Biochemist: The target is a pentapeptide repeat-containing protein from Halobacteria.

Target sequence: MSDSDYKIPNDDDVSPDDIHPGADLAGANLSKALLAEADLAGANLSGAVLTRASLREANLVEADLSDAKLNRAVFREANLTEANLSNASLTTTNLTGADLSDADLTDARCPAADVSDADLTGANVSDAHLLNY

Starting minibinder: GPEQTYENRGWRITIRYSKERPNTLILIFRDLNDDDEDALDEFAVIGDDFDDDDSKVKISLIDDDGDEDPDHDITVTLRQIKRMMGQKKILN

Predicted starting complex, target first:
Amino acid sequence: MSDSDYKIPNDDDVSPDDIHPGADLAGANLSKALLAEADLAGANLSGAVLTRASLREANLVEADLSDAKLNRAVFREANLTEANLSNASLTTTNLTGADLSDADLTDARCPAADVSDADLTGANVSDAHLLNY
Amino acid sequence: GPEQTYENRGWRITIRYSKERPNTLILIFRDLNDDDEDALDEFAVIGDDFDDDDSKVKISLIDDDGDEDPDHDITVTLRQIKRMMGQKKILN
Repeated sequence: MSDSDYKIPNDDDVSPDDIHPGADLAGANLSKALLAEADLAGANLSGAVLTRASLREANLVEADLSDAKLNRAVFREANLTEANLSNASLTTTNLTGADLSDADLTDARCPAADVSDADLTGANVSDAHLLNY
Repeated sequence: GPEQTYENRGWRITIRYSKERPNTLILIFRDLNDDDEDALDEFAVIGDDFDDDDSKVKISLIDDDGDEDPDHDITVTLRQIKRMMGQKKILN
């Protein structure tokens, strides 16, 4: 994993070395973080703040993003297969081209989330609010 | 034009014409279920015809410095914007 390109401007307790598969990032302040192409498969991001973060092309397979704040985040072409996004806030989140197959979006809040070209096959969208797919 | 504020269950949206840019609405969205006091999203909604619900508009996210962030650009119809606004108008 190349961690030299990651930037985490808003949490002094998180460094690029903490960005890896299975990472425990629960509640971390990753707002405005630059995490393009990061491998966060199986990571715990529950309750994390990812407001305006870029996770373009990141691997988030089976990641736990429950209750996360993803407002204005960029997940263009990210792999979110089987990710837990339940109760996440996805206001104006860019999910263009993302793989959301089998993801759990139960109770997610998605006003103006852009899921153009995203794969939502098998995703649980029960009670997802304002998701336009 | 005067500010108009709409409240949907869980959201508040304030909309006005831009004073600086022609053909542009400023939309301020607040998620009322979010405890973060800074949880306001500001958008430029840029379109050619705000009387046609089927017209396409570009939504550009305005960052904390007042600059647009084109990585967040999306294109939707005006009808979709009106659905976000909901039914309850709060008069200023």

The structures and rankings here all come from computation, with no affinity measured. What does the binder mutation I74M, in strand 6, do?

Structural biologist: It ranks higher and becomes the current lead. Like isoleucine, Met74 rests against the target's Ala112 and Asp114, but its longer side chain also reaches Leu131. The binder shifts too, making and losing contacts elsewhere, so that extra reach may be only part of the reason.

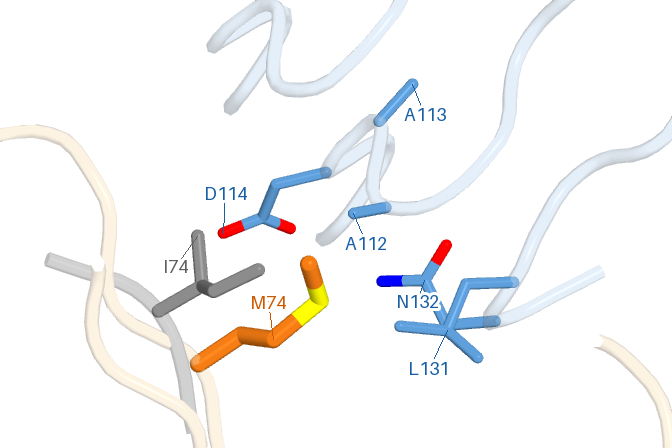
I74M beside target Ala112, Asp114 and Leu131, with the old side chain gray, the new one orange and target residues blue. Only one of the repeated predictions is pictured each time, with dashes for its possible hydrogen bonds; the description keeps to bonds found in a majority of the models.

Biochemist: What about L61D/H72Q, in strand 5 and a loop?

Structural biologist: Predicted binding is greatly reduced. In the current lead, Leu61 and His72 both lie against target Arg72 and Thr92, and the histidine hydrogen-bonds to their backbones. The variant cannot be placed reliably. Disturbing that shared patch is a plausible cause, though either mutation could be responsible.

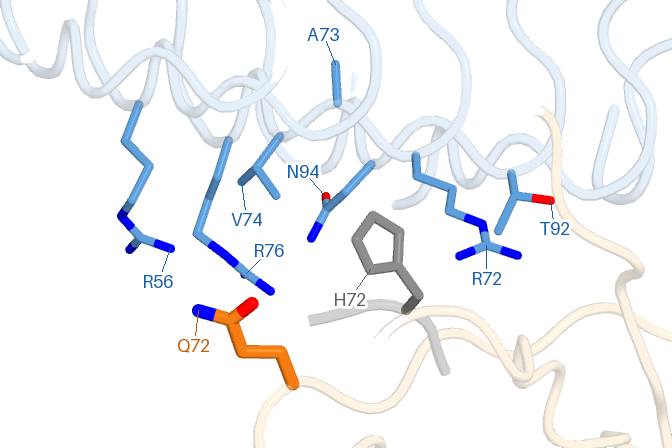
H72Q, overlaid on the current lead's pose, near target Arg72, Val74 and Thr92.

Biochemist: How does W11F/M74Q fare?

Structural biologist: It ranks about level, so neither mutation is kept. In strand 2, Phe11 retains tryptophan's contact with target Pro111 and trades His129 for Arg109. Gln74 still meets target Asp114 and Leu131, and hydrogen-bonds to Asn132 and the Ala112 backbone, suggesting that a long polar side chain can also fit here.

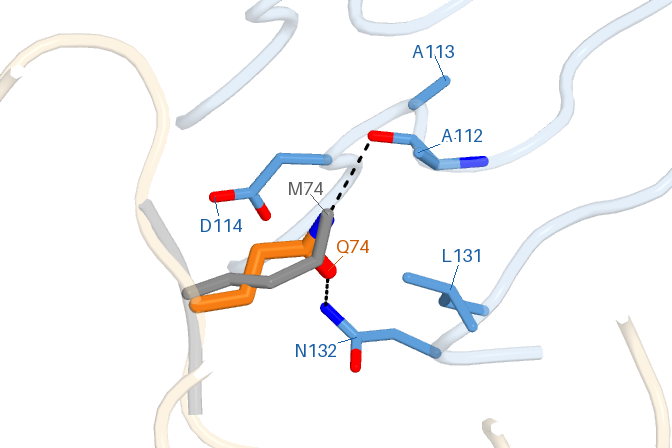
M74Q among target Ala112, Asp114, Leu131 and Asn132.

Biochemist: And L40Y/I46T, in a loop and strand 4?

Structural biologist: Predicted binding is essentially unchanged. Binder residue 40 makes a backbone hydrogen bond with target Arg72 whether it is leucine or tyrosine, and residue 46 has no persistent contact in either form. Neither side chain seems to matter much to the interface.

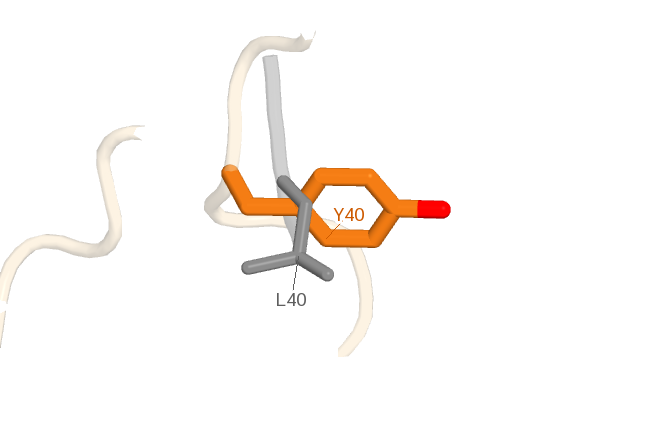
L40Y, with no target residue near enough to be drawn.

Biochemist: What happens with I59L/H72F?

Structural biologist: The ranking hardly moves, and the current lead stays. Residue 59, in strand 5, only grazes target Leu131 either way. Phe72 gives up histidine's hydrogen bonds but lies against the target's Arg72, Val74, Thr92 and Asn94, so broader packing may make up for them.

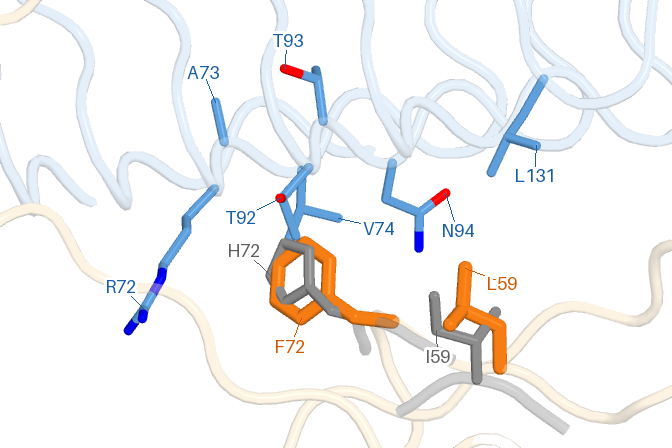
I59L/H72F with target Arg72, Val74, Thr92, Asn94 and Leu131.

Biochemist: Suppose the step is F43L/D48S.

Structural biologist: That is expected to hurt. Phe43, in strand 4, spans target Thr92 and Ala112, whereas leucine reaches only Thr92. The binder's Leu61 and His72 also stop packing against that threonine. Loop residue 48 makes no lasting contact, which points toward the lost ring without isolating it.

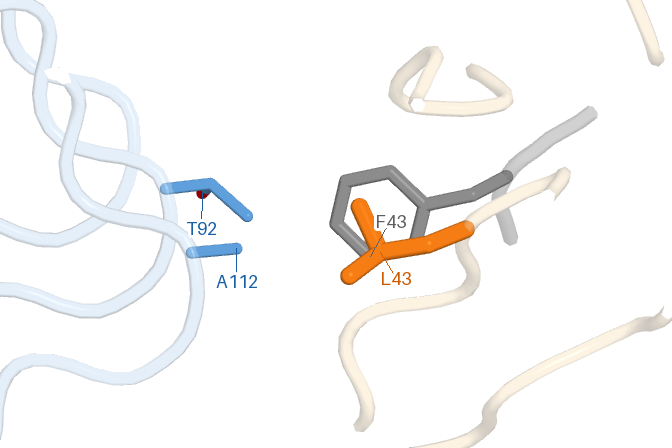
F43L beside target Thr92 and Ala112.

Biochemist: What do the loop mutations N33W/H72D do?

Structural biologist: They rank far lower. Asn33 only skims target Arg109 in the current lead, while His72 is closely engaged with target Arg72 and Thr92. A short, charged aspartate may replace the ring poorly, or the bulky tryptophan may interfere. No dependable binding arrangement emerges to distinguish these ideas.

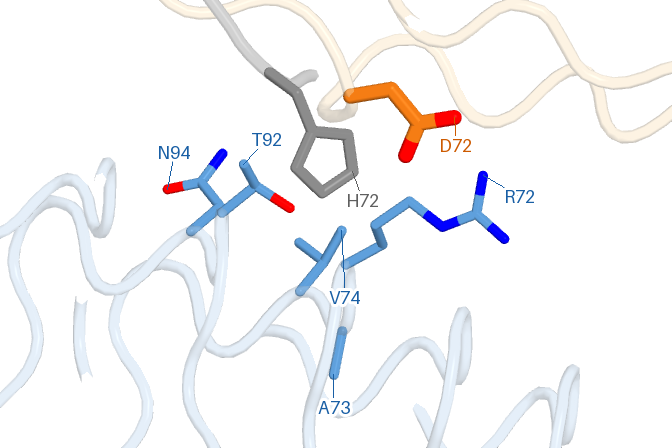
H72D near target Arg72, Val74, Thr92 and Asn94.

Biochemist: And H72Y/D73R?

Structural biologist: This pair is predicted to bind much more weakly, and its placement is uncertain. Phenylalanine is tolerated at binder position 72, so losing histidine is not explanation enough. Tyrosine's hydroxyl may fit badly, or the charge reversal at position 73, which lightly touches target Asp114, may unsettle strand 6.

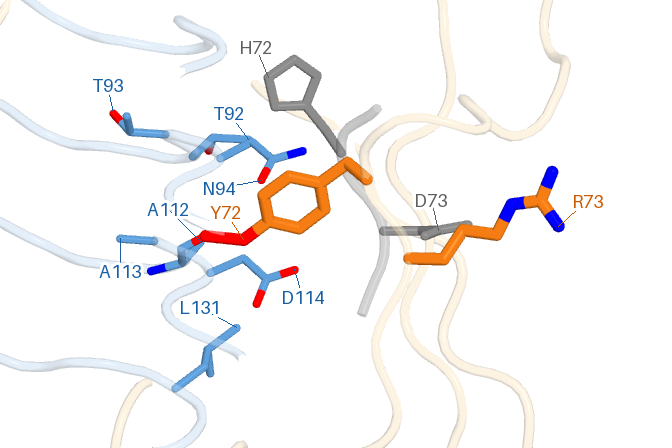
H72Y/D73R with target Thr92, Asn94, Ala112 and Asp114.

Biochemist: How about two tyrosines in strand 3, F29Y/D31Y?

Structural biologist: Predicted binding is reduced. Residue 29 keeps target Pro111 but loses Thr91. Tyr31 hydrogen-bonds to target Asn71, Ser89 and Thr91, at the expense of aspartate's salt bridge to Arg109. Those bonds may not repay the lost charge pair, although the two mutations cannot be separated.

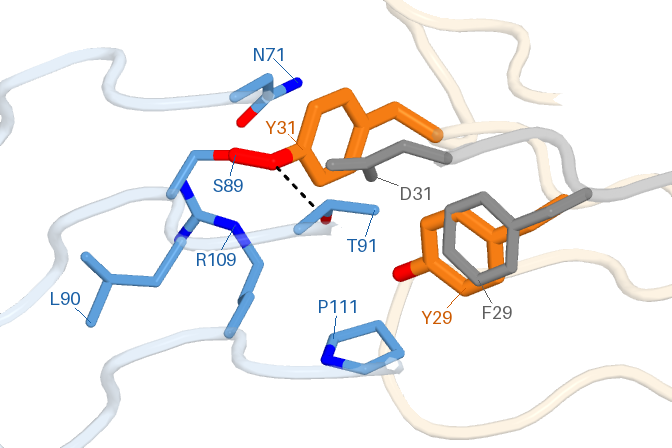
F29Y/D31Y facing target Asn71, Ser89, Thr91, Arg109 and Pro111.

Biochemist: Where does I13Y/I59L land?

Structural biologist: It ranks higher, and both mutations join Met74 in the current lead. In strand 2, Tyr13 brushes target Pro111, where isoleucine has no regular contact, and Leu59 grazes target Ala112 as well as Leu131. Nearby, binder Trp11 gains target Thr91, Phe29 gains Ala112, and Arg9 replaces Trp11 against His129. The benefit may therefore be indirect. I59L also appears in an earlier neutral pair, but neither mutation is seen alone.

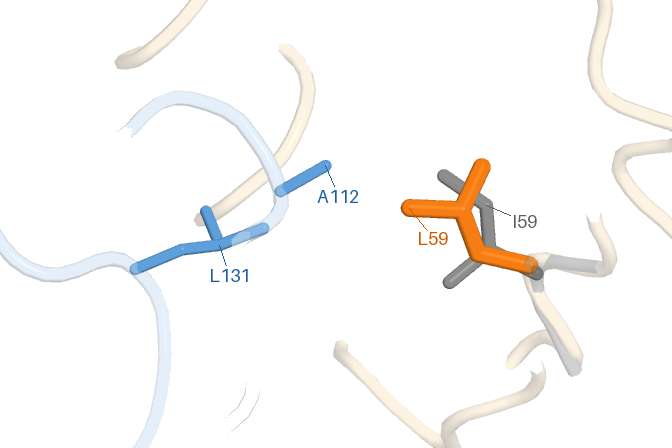
I59L near target Ala112 and Leu131.

Biochemist: What does M84F do in helix 1?

Structural biologist: It is predicted to bind more weakly. Phe84 keeps methionine's contacts with target Pro111 and Leu131 and adds His129, so the contacts do not explain the drop. Perhaps a flexible chain fits this spot more comfortably than a rigid ring.

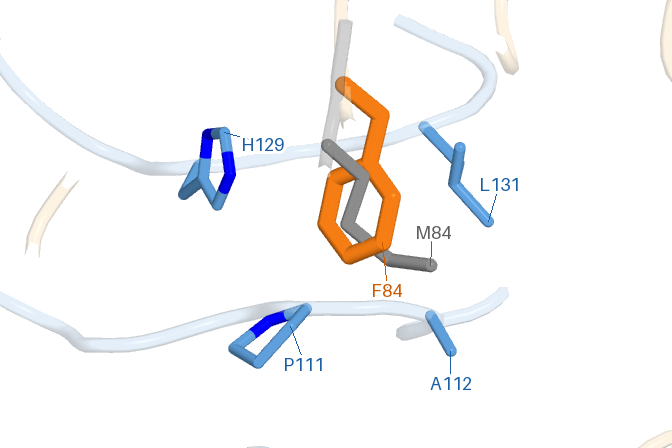
M84F against target Pro111, His129 and Leu131.

Biochemist: And E42D/F43S, in strand 4?

Structural biologist: That is expected to hurt badly, leaving no trustworthy model of the complex. Glu42 has no stable target contact in the current lead, while Phe43 covers target Thr92 and Ala112. Serine removes that large nonpolar surface, which seems the likelier cause, though E42D may contribute.

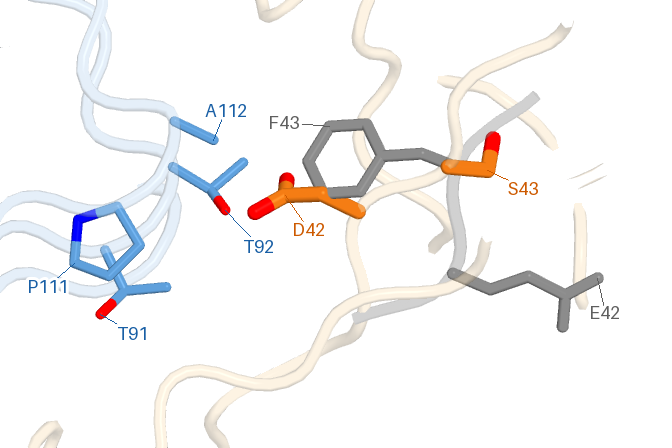
E42D/F43S, superimposed on the current lead's pose, near target Thr92 and Ala112.

Biochemist: What about F43W/Q80I?

Structural biologist: It ranks much lower. Despite its size, Trp43 touches target Thr92 and loses Ala112. In the helix, Ile80 leans on target Leu131 but cannot make glutamine's hydrogen bond to that residue's backbone. Either loss could matter, and the shape of residue 43 may count for more than bulk.

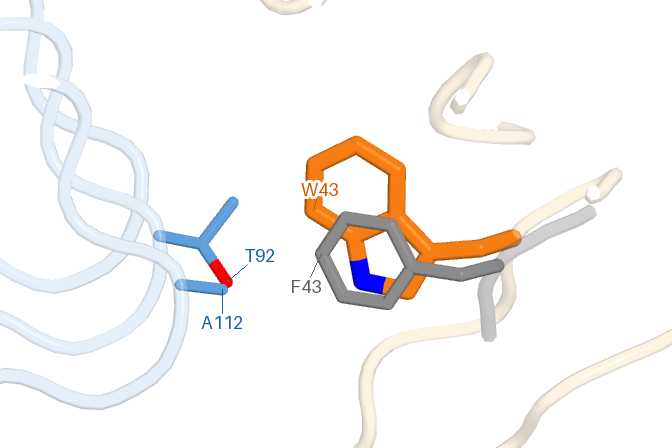
F43W beside target Thr92 and Ala112.

Biochemist: How does the loop mutation D36Y compare?

Structural biologist: It makes no appreciable difference to predicted binding and is not kept. Asp36 forms a salt bridge with target Lys69, while tyrosine finds no steady partner. That bridge appears dispensable, possibly because binder Asp34 also pairs with the lysine.

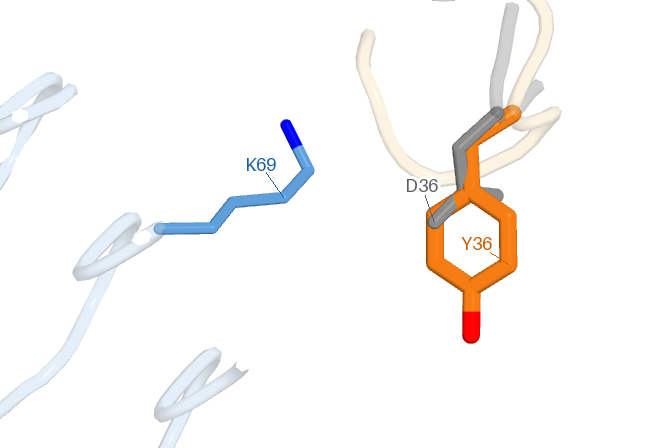
D36Y near target Lys69.

Biochemist: What comes of L61F/M84R?

Structural biologist: Predicted binding is sharply reduced. Phe61 meets target Arg72 and Thr92 just as leucine does, but binder His72 loses its hydrogen bond to the Thr92 backbone. Arg84 stays against target Leu131 and hydrogen-bonds to His129 while leaving Pro111. A charged group may suit that largely nonpolar spot poorly, or the larger ring at 61 may disturb His72, and this step cannot tell them apart.

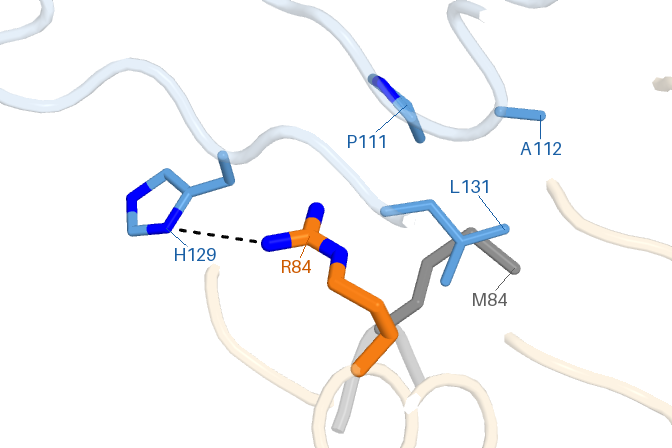
M84R near target Pro111, His129 and Leu131.

Biochemist: How about D41Q/V76F, in strands 4 and 6?

Structural biologist: The variant ranks far lower. Gln41 keeps the hydrogen bond to target Thr92 and rests on Arg72 and Thr91, but a neutral amide cannot preserve aspartate's salt bridge with Arg72. Phe76 adds target Asn132 to valine's contact with Leu131, while binder Met74 loses Leu131. The missing charge, crowding around that leucine, or both could account for the fall.

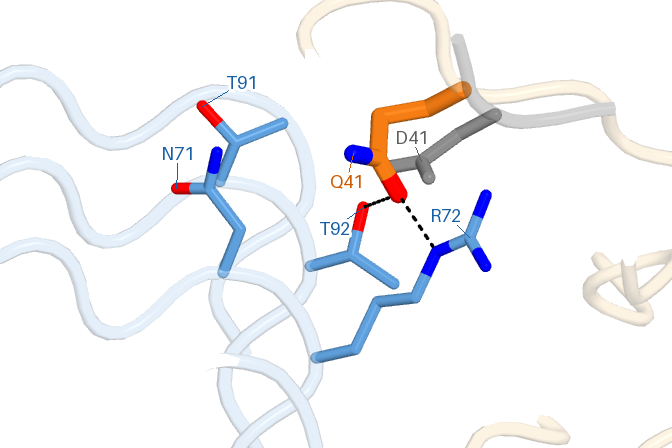
D41Q beside target Arg72, Thr91 and Thr92.

Biochemist: And A39I, in a loop?

Structural biologist: It ranks alongside the current lead, which stays. Isoleucine reaches target Asn71, whereas alanine has no consistent contact. Nonpolar bulk against a polar side chain apparently adds little here.

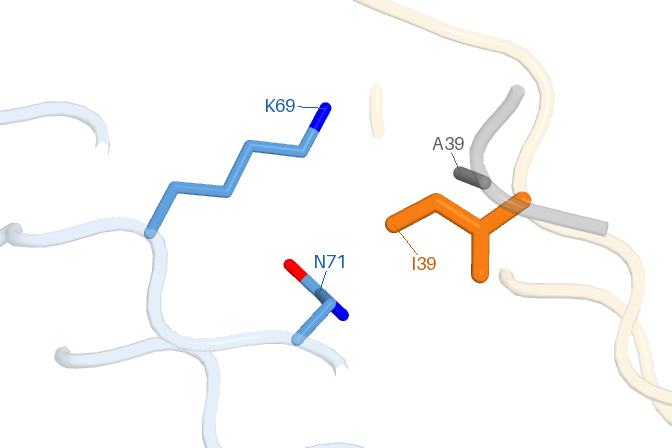
A39I near target Lys69 and Asn71.

Biochemist: What happens with W11F/F29I?

Structural biologist: It is predicted to bind far more tightly and becomes the current lead. Phe11 keeps target Arg109 and Pro111 but loses Thr91, and Ile29 keeps Pro111 while giving up Thr91 and Ala112. Those contacts do not explain the gain. Smaller side chains may settle better around the proline, perhaps making room for binder Tyr13. W11F also appears in a neutral pair before Tyr13 is present, but no variant isolates either mutation.

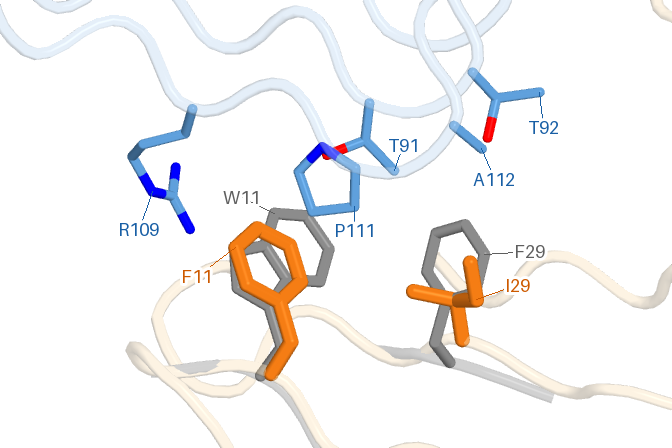
W11F/F29I facing target Thr91, Arg109, Pro111 and Ala112.

Biochemist: Which design ranks highest overall?

Structural biologist: That last one, which carries W11F/I13Y/F29I/I59L/I74M. It ranks far higher than the start, and its interface is predicted with confidence.

Final minibinder: GPEQTYENRGFRYTIRYSKERPNTLILIIRDLNDDDEDALDEFAVIGDDFDDDDSKVKLSLIDDDGDEDPDHDMTVTLRQIKRMMGQKKILN

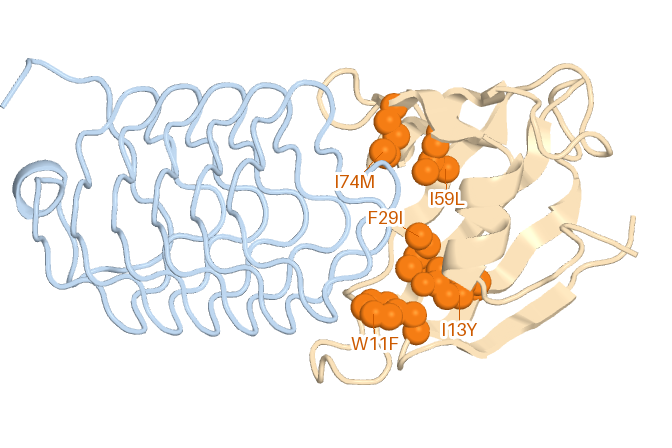
The whole final complex, with the target pale blue, the binder pale orange and the side chains that differ from the start as orange spheres.

Biochemist: So what does this target want from a binder?

Structural biologist: The predictions favor closely fitted nonpolar side chains over the target's Thr92, Pro111, Ala112 and Leu131. On the binder, that means Phe11 and Ile29 against the proline, Phe43 spanning the threonine and alanine, and the flexible Met74 and Met84 reaching the leucine, beside a compact Val76 and a hydrogen-bonding Gln80. Leu61 and His72 cover target Arg72 and Thr92, with phenylalanine tolerated in place of the histidine. Tyr13 and Leu59 are favored as a pair despite their light contacts.

Around that center, the top design meets the target's positive charges with aspartates: binder Asp31 pairs with Arg109, Asp41 with Arg72, Asp34 with Lys69, Asp64 with Arg52 and Asp71 with Arg56. Binder positions 36, 39, 40 and 46 appear more forgiving.

The predictions argue against phenylalanine at binder position 84. Less directly, because the evidence comes from paired mutations, they also disfavor arginine there, replacing Phe43 or Leu61, removing the charge at 31 or 41, enlarging Val76, and putting glutamine, aspartate or tyrosine at 72. Overall, they favor matching shape and charge over adding bulk or contacts.